Designing a minibinder against an HxlR-type helix-turn-helix protein

The surface this binder covers belongs to a bacterial HTH hxlR-type domain-containing protein. It runs from arginine-rich helices across neighbouring strands to a loop of methionine and prolines.

Target sequence: MVLDHKLVFTADEVYCPVRATLALLGQKWVPHIIYELIGGKRRFNELATVVGGCNSRTLRDRLRALEELEIVSRRIVETMPPWVEYELTSRGRELAQALSGLEAWGRRYMMPPA

The binder has 64 residues and two helices, and starts as: SREELEAELARLRSIYMGIFREIQELDARPDSDSPAIVRRLAQLDKQEGEYYGAIDRVQAALAQ

Computed backbone of the complex, before any changes:
């Protein structure tokens, strides 16, 4: 891609949805959170366990950001006892499907050095 | 006994509801990212998981 010859303007002057998407997916834990929600809704503590290594403040921040982008929805389940559940939206499921393609590619071509 | 398990379940649920309520209140605050609130939320998140697991175990015992 040769945006440079036209872009003395730079990509910084033009919003780029692909760059925005890659910036989101480059945030630590975001791809893991999305991946772990593919199978269905999860409670906060379940996510903390399955994502692994993510402290609860970071997990809350990531989930809040994903909720603001309408990738994840948050719901209080009013059972006894109640809990908070997170689930992918339709938008989030589309992103998860794209991420699965990247995962397949990575498993094939991005193996650690021997 | 069943009576003992049902009493324990009631106690655990009461404690859990207090923990759950405090988490929702703190998380909703405009200053929820302050160090004191962050520390308190971390404590409450751990407690919430522990009491939820205890409730789940007692419920399983009552279903026997």
């Amino acid at each position: 891609m040769v945006l440079d010859h036209k872009l003395v303007f730079t990509a910084d002057e033009v919003y780029c949805p692909v760059r925005a998407t890659l910036a989101l997916l480059g945030q630590k834990w975001v791809p893991h959170i999305i991946y772990e929600l593919i199978g269905g809704k999860r409670r906060f503590n379940e996510l903390a366990t399955v994502v692994g290594g993510c402290n609860s403040r970071t997990l809350r921040d990531r989930l809040r950001a994903l909720e603001e982008l309408e990738i994840v929805s948050r719901r209080i389940v009013e059972t006894m006892p109640p809990w908070v559940e997170y689930e992918l939206t339709s938008r989030g499921r589309e992103l998860a499907q794209a991420l699965s393609g990247l995962e397949a590619w990575g498993r094939r071509y991005m193996m650690p050095p021997a | 006994s069943r009576e003992e398990l049902e009493a324990e379940l009631a106690r655990l649920r009461s404690i859990y509801m207090g923990i759950f309520r405090e988490i929702q209140e703190l998380d909703a605050r405009p200053d929820s990212d302050s160090p004191a609130i962050v520390r308190r939320l971390a404590q409450l998140d751990k407690q919430e998981g522990e009491y939820y697991g205890a409730i789940d175990r007692v419920q399983a015992a009552l279903a026997q």

Every structure and outcome described here is computed rather than measured. Each mutant is compared with the parent, the best design so far, and its edits carry forward only if it becomes the new parent.

1. What does Q59K do in the binder's second helix? Result: It scores level with the parent. Gln59 only grazes the target's Met80, and lysine finds no lasting partner, which suggests a peripheral position. Elsewhere, binder Asp27 gains a backbone hydrogen bond with target Arg64, while binder Met17 loses its packing against target Met80.

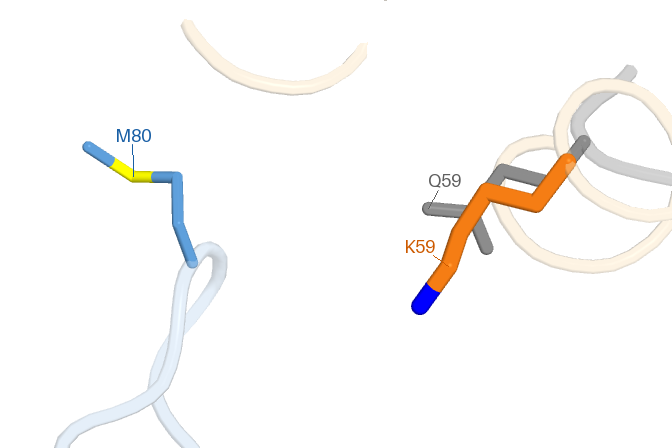
Q59K near target Met80, with the old side chain gray, the new one orange and the target's residues blue. In every panel, a dashed line is a polar contact in that particular model; some don't hold up in repeat predictions, and the text doesn't count them.

2. How does Y16F/F20V, in the first helix, fare? Result: The pair is expected to hurt. In the parent, Tyr16 lies against target Pro81 and Pro82 and hydrogen-bonds to the latter's backbone, while Phe20 covers target Ile76, Pro82, Trp83 and Val84. The mutant cannot be placed reliably; the missing hydroxyl, the missing ring or both could be responsible.

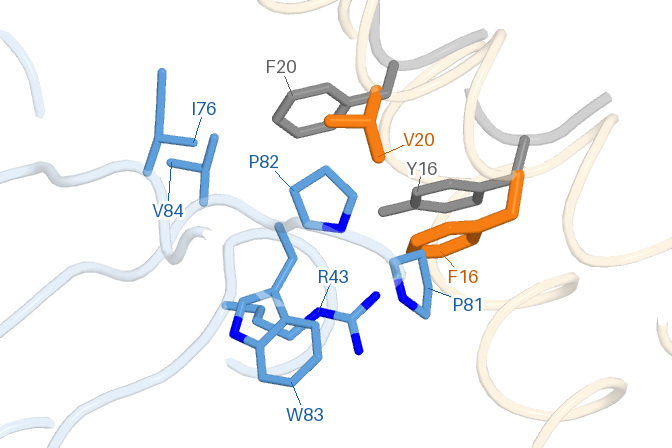
Y16F/F20V with target Ile76, Pro81, Pro82, Trp83 and Val84.

3. What about Y52M in the second helix? Result: Predicted binding is essentially unchanged. Tyr52 rests against the target's Arg43, Pro81 and Trp83. Methionine gives up Arg43 but keeps the others, so a flexible nonpolar chain seems an adequate substitute for tyrosine.

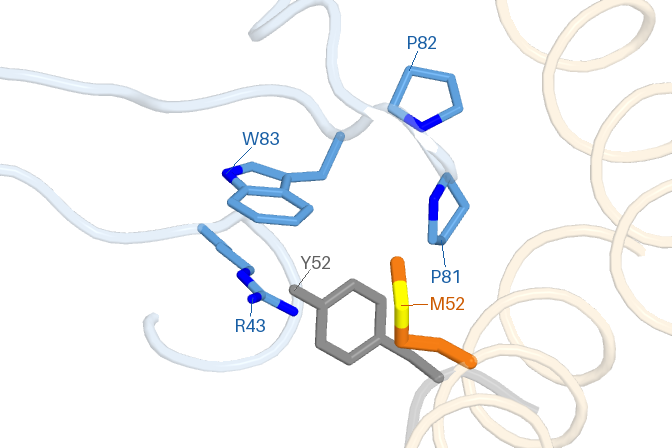
Y52M with target Arg43, Pro81, Pro82 and Trp83.

4. And Y52F at the same position? Result: This mutant is predicted to bind more tightly and becomes the parent. Phenylalanine meets target Arg43, Pro81 and Trp83 just as tyrosine does, so the contacts do not explain the gain. Perhaps the site suits a ring with no hydroxyl to pull out of water.

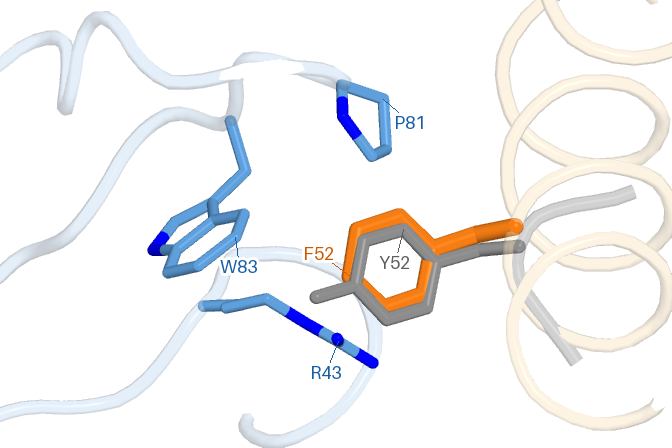
Y52F with target Arg43, Pro81 and Trp83.

5. What follows from R13L in the first helix? Result: The calculation favors it, and it is carried forward. Arg13 leans on target Met80, whereas leucine reaches Pro81 as well. An uncharged, oily side chain probably matches this nonpolar loop better.

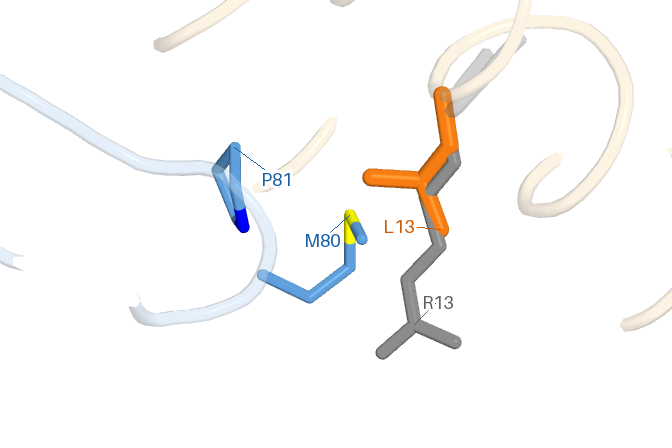
R13L with target Met80 and Pro81.

6. How does D27E/G53A, with an edit in each helix, compare? Result: It scores below the parent. Binder Asp27 forms salt bridges with target Arg60, Arg64 and Arg74; glutamate adds packing against Arg60 but loses the Arg64 bridge. Binder position 53 has no lasting contact either way. The lost bridge may matter, but the edits' effects cannot be separated.

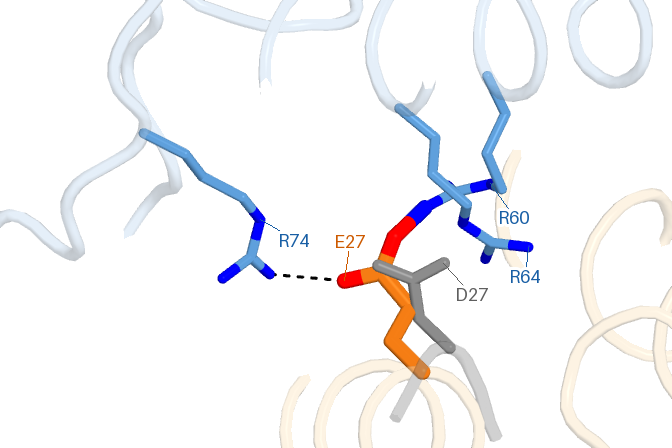
D27E with target Arg60, Arg64 and Arg74.

7. What happens with D33L/F52H, in the binder's loop and second helix? Result: Binding is predicted to be weaker. Leu33 brushes target Arg57, where aspartate has no stable partner. His52 still lies against target Pro81 and Trp83 but trades packing against Arg43 for a hydrogen bond. A polar ring may suit this patch less well, though the loop edit could contribute.

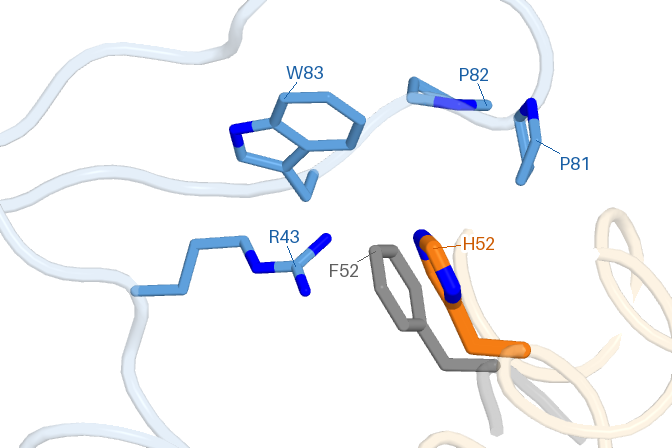
F52H with target Arg43, Pro81, Pro82 and Trp83.

8. What of P30Y/P35R, replacing prolines in the binder's loop and second helix? Result: It scores above the parent and replaces it. Unlike proline, Tyr30 engages the target, lying against Arg60, Asp61 and Arg64 and hydrogen-bonding to Asp61. Binder position 35 remains without a lasting contact, and binder Asp45 loses its hydrogen bond to target Ser56. The enlarged interface plausibly explains the gain, although neither edit is tested alone.

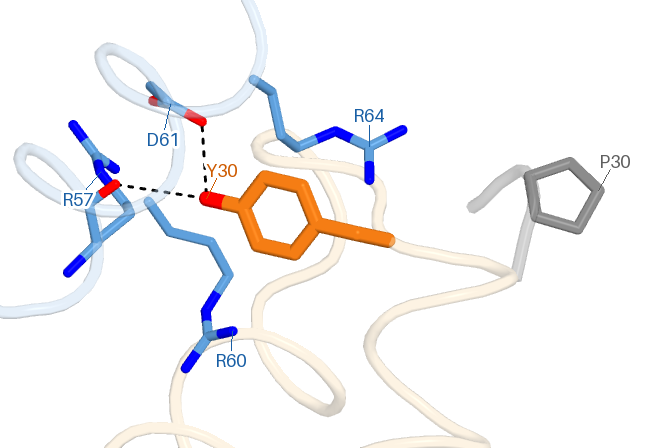
P30Y with target Arg57, Arg60, Asp61 and Arg64, the old binder overlaid on the new pose.

9. Where does L41P, in the second helix, leave the design? Result: It is strongly disfavored by the calculation. Leu41 sits against target Arg60, and with proline no dependable binding arrangement emerges. Proline lacks the backbone hydrogen a helix needs, so it probably disturbs the helix besides removing leucine's packing.

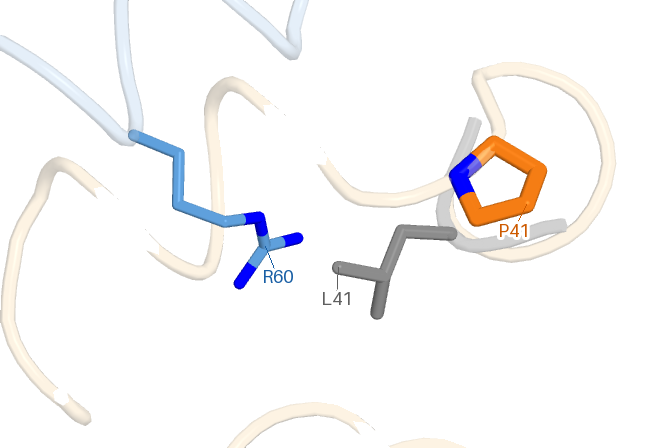
L41P with target Arg60, the mutant overlaid on the parent's pose.

10. Does G49S, in the same helix, change anything? Result: It scores about the same, and the parent stays. Gly49 scarcely reaches target Asn45, while serine settles against it. That closer contact apparently adds little.

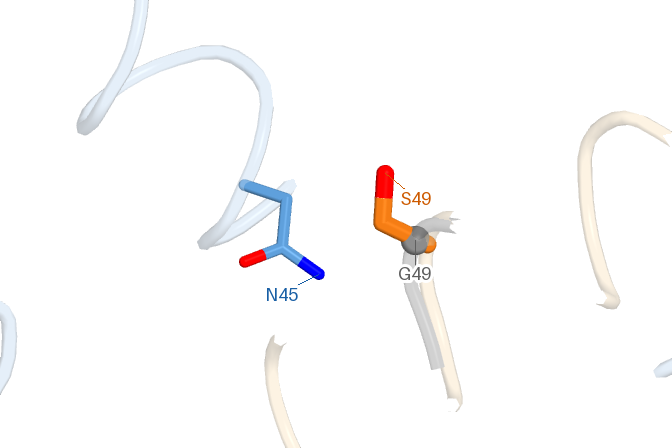
G49S with target Asn45.

11. How does S32R/E48L, in the binder's loop and second helix, turn out? Result: It is predicted to bind more weakly. Ser32 skims target Arg57 and Asp61, whereas Arg32 presses its positive charge against target Arg64. Leu48 forfeits glutamate's salt bridge to target Arg43 and hydrogen bond to Asn45. Binder Tyr30 also loses its hydrogen bond to target Asp61. Repulsion and lost polar pairing are both plausible causes.

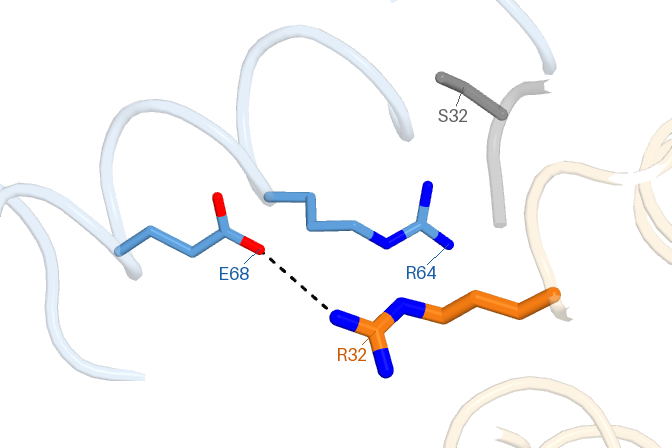
S32R with target Arg64 and Glu68, the old binder overlaid on the new pose.

12. What does F20M do in the first helix? Result: The mutant scores far below the parent. Phe20 spans target Ile76, Pro82, Trp83 and Val84, and with methionine the binder's placement becomes uncertain. Since methionine is also nonpolar, this single edit suggests that the broad, rigid ring matters.

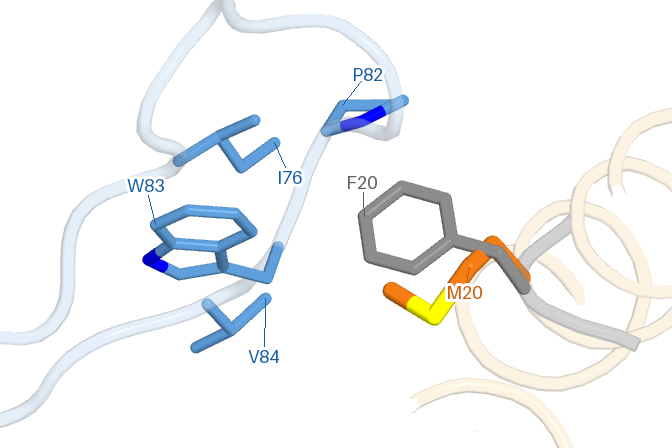
F20M with target Ile76, Pro82, Trp83 and Val84.

13. And A42K/Q59M, both in the second helix? Result: The calculation disfavors the pair. Before and after, binder position 42 only grazes target Ser56, and position 59 only grazes target Met80 and Pro81. These contacts offer no explanation, although binder Asp45 does lose a backbone hydrogen bond with target Asn45.

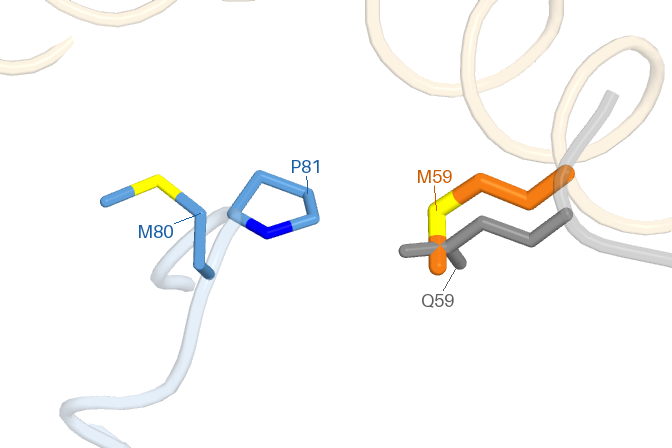
Q59M with target Met80 and Pro81.

14. What is the effect of L41E in the second helix? Result: It is expected to hurt greatly. Leucine's packing against target Arg60 dwindles to a glancing touch, with no salt bridge despite the opposite charges. Binder Tyr30 also loses its hold on target Arg60 and Asp61. As with proline, removing leucine's nonpolar bulk seems costly.

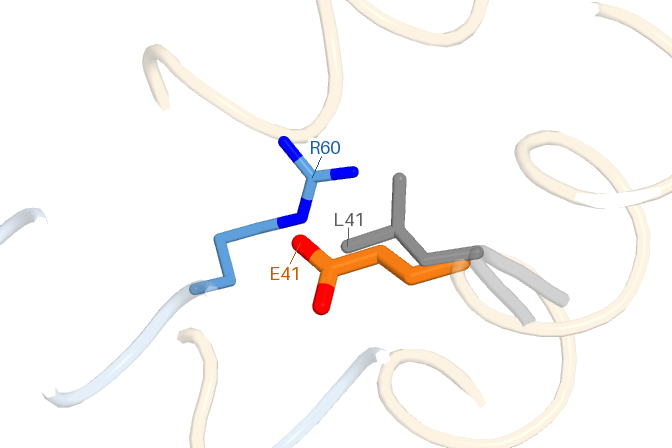
L41E with target Arg60.

15. How does D27E/D56Q, with an edit in each helix, compare? Result: It is expected to help and becomes the parent. Binder Asp27 here pairs with target Arg60 and Arg74; glutamate pairs with Arg60 and Arg64, rests against Arg60 and keeps a backbone hydrogen bond with Arg64. Binder position 56 has no lasting contact either way. Because D27E also appears in the disfavored mutant 6, the difference may lie in its companion edit or in the changed parent, which now carries Tyr30.

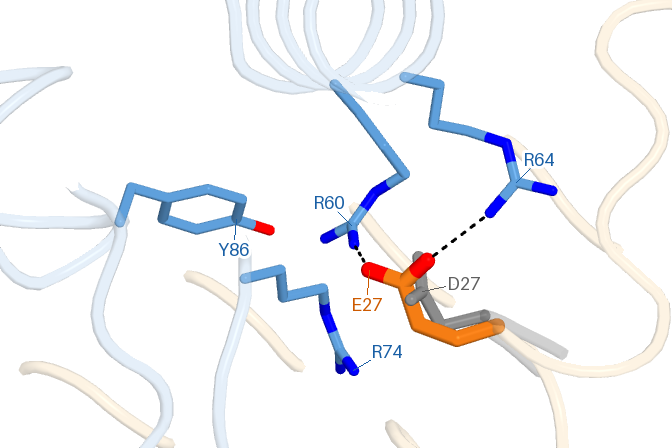
D27E with target Arg60, Arg64, Arg74 and Tyr86.

16. What comes of L13E/Y30P, in the binder's first helix and loop? Result: Much weaker binding is predicted. Glu13 keeps target Met80 but loses Pro81, and Pro30 gives up tyrosine's contacts with target Arg60, Asp61 and Arg64. Binder Glu27 also shifts from target Arg64 to Arg74. A charge beside the nonpolar loop and the missing ring may both contribute.

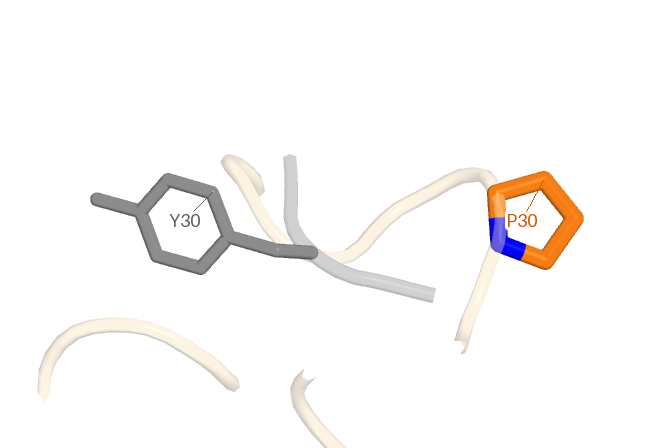
Y30P, the old binder overlaid on the new pose, with no target residue near enough to draw.

17. What about M17I/E48S, in the first and second helices? Result: It scores below the parent. Met17 touches target Met80 and Pro82, but isoleucine reaches only Met80. Ser48 lacks glutamate's salt bridge to target Arg43 and hydrogen bond to Asn45. Either loss could matter, and gains elsewhere, such as a hydrogen bond from binder Asp45 to target Ser56, apparently do not compensate.

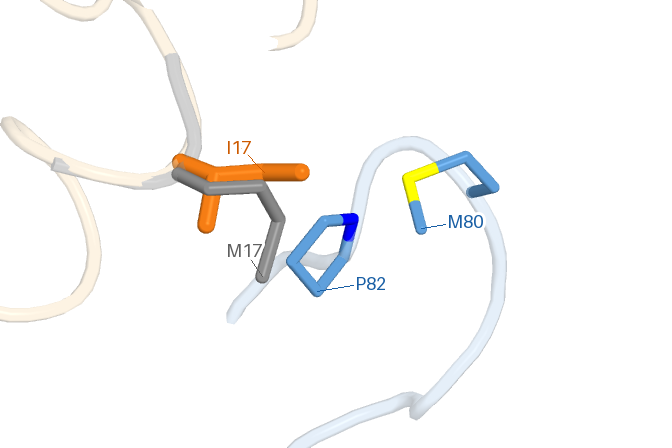
M17I with target Met80 and Pro82.

The best design overall is mutant 15, which carries R13L/D27E/P30Y/P35R/Y52F/D56Q. It scores far above the start, and its interface is predicted with confidence.

Final sequence: SREELEAELARLLSIYMGIFREIQELEARYDSDSRAIVRRLAQLDKQEGEYFGAIQRVQAALAQ

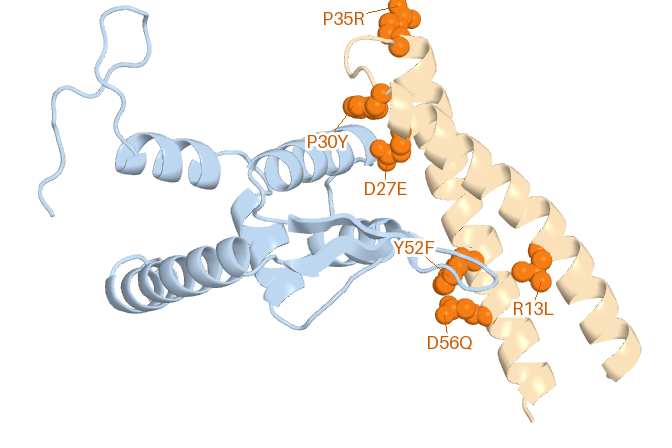
The final complex, with the target pale blue, the binder pale orange and side chains that differ from the start as orange spheres.

So what does this target want? Over its Met80–Pro82 loop and adjoining strands, the predictions favor nonpolar binder side chains: leucine at 13 and phenylalanine at 20 and 52. Binder Tyr16, Met17 and Ile55 complete that patch, though none is tested alone.

Around the target's Arg60, Asp61 and Arg64, they favor binder Leu41 for packing and, on the evidence of paired edits, Tyr30 for its ring and hydroxyl. Acidic binder residues at 27, 45 and 48 meet the target's arginines, and binder Gln24 hydrogen-bonds to target Arg74.

The predictions argue against giving up the binder's ring at 20 or putting proline or glutamate at 41. Less certainly, they disfavor glutamate at 13, arginine at 32, histidine at 52 and the loss of Glu48.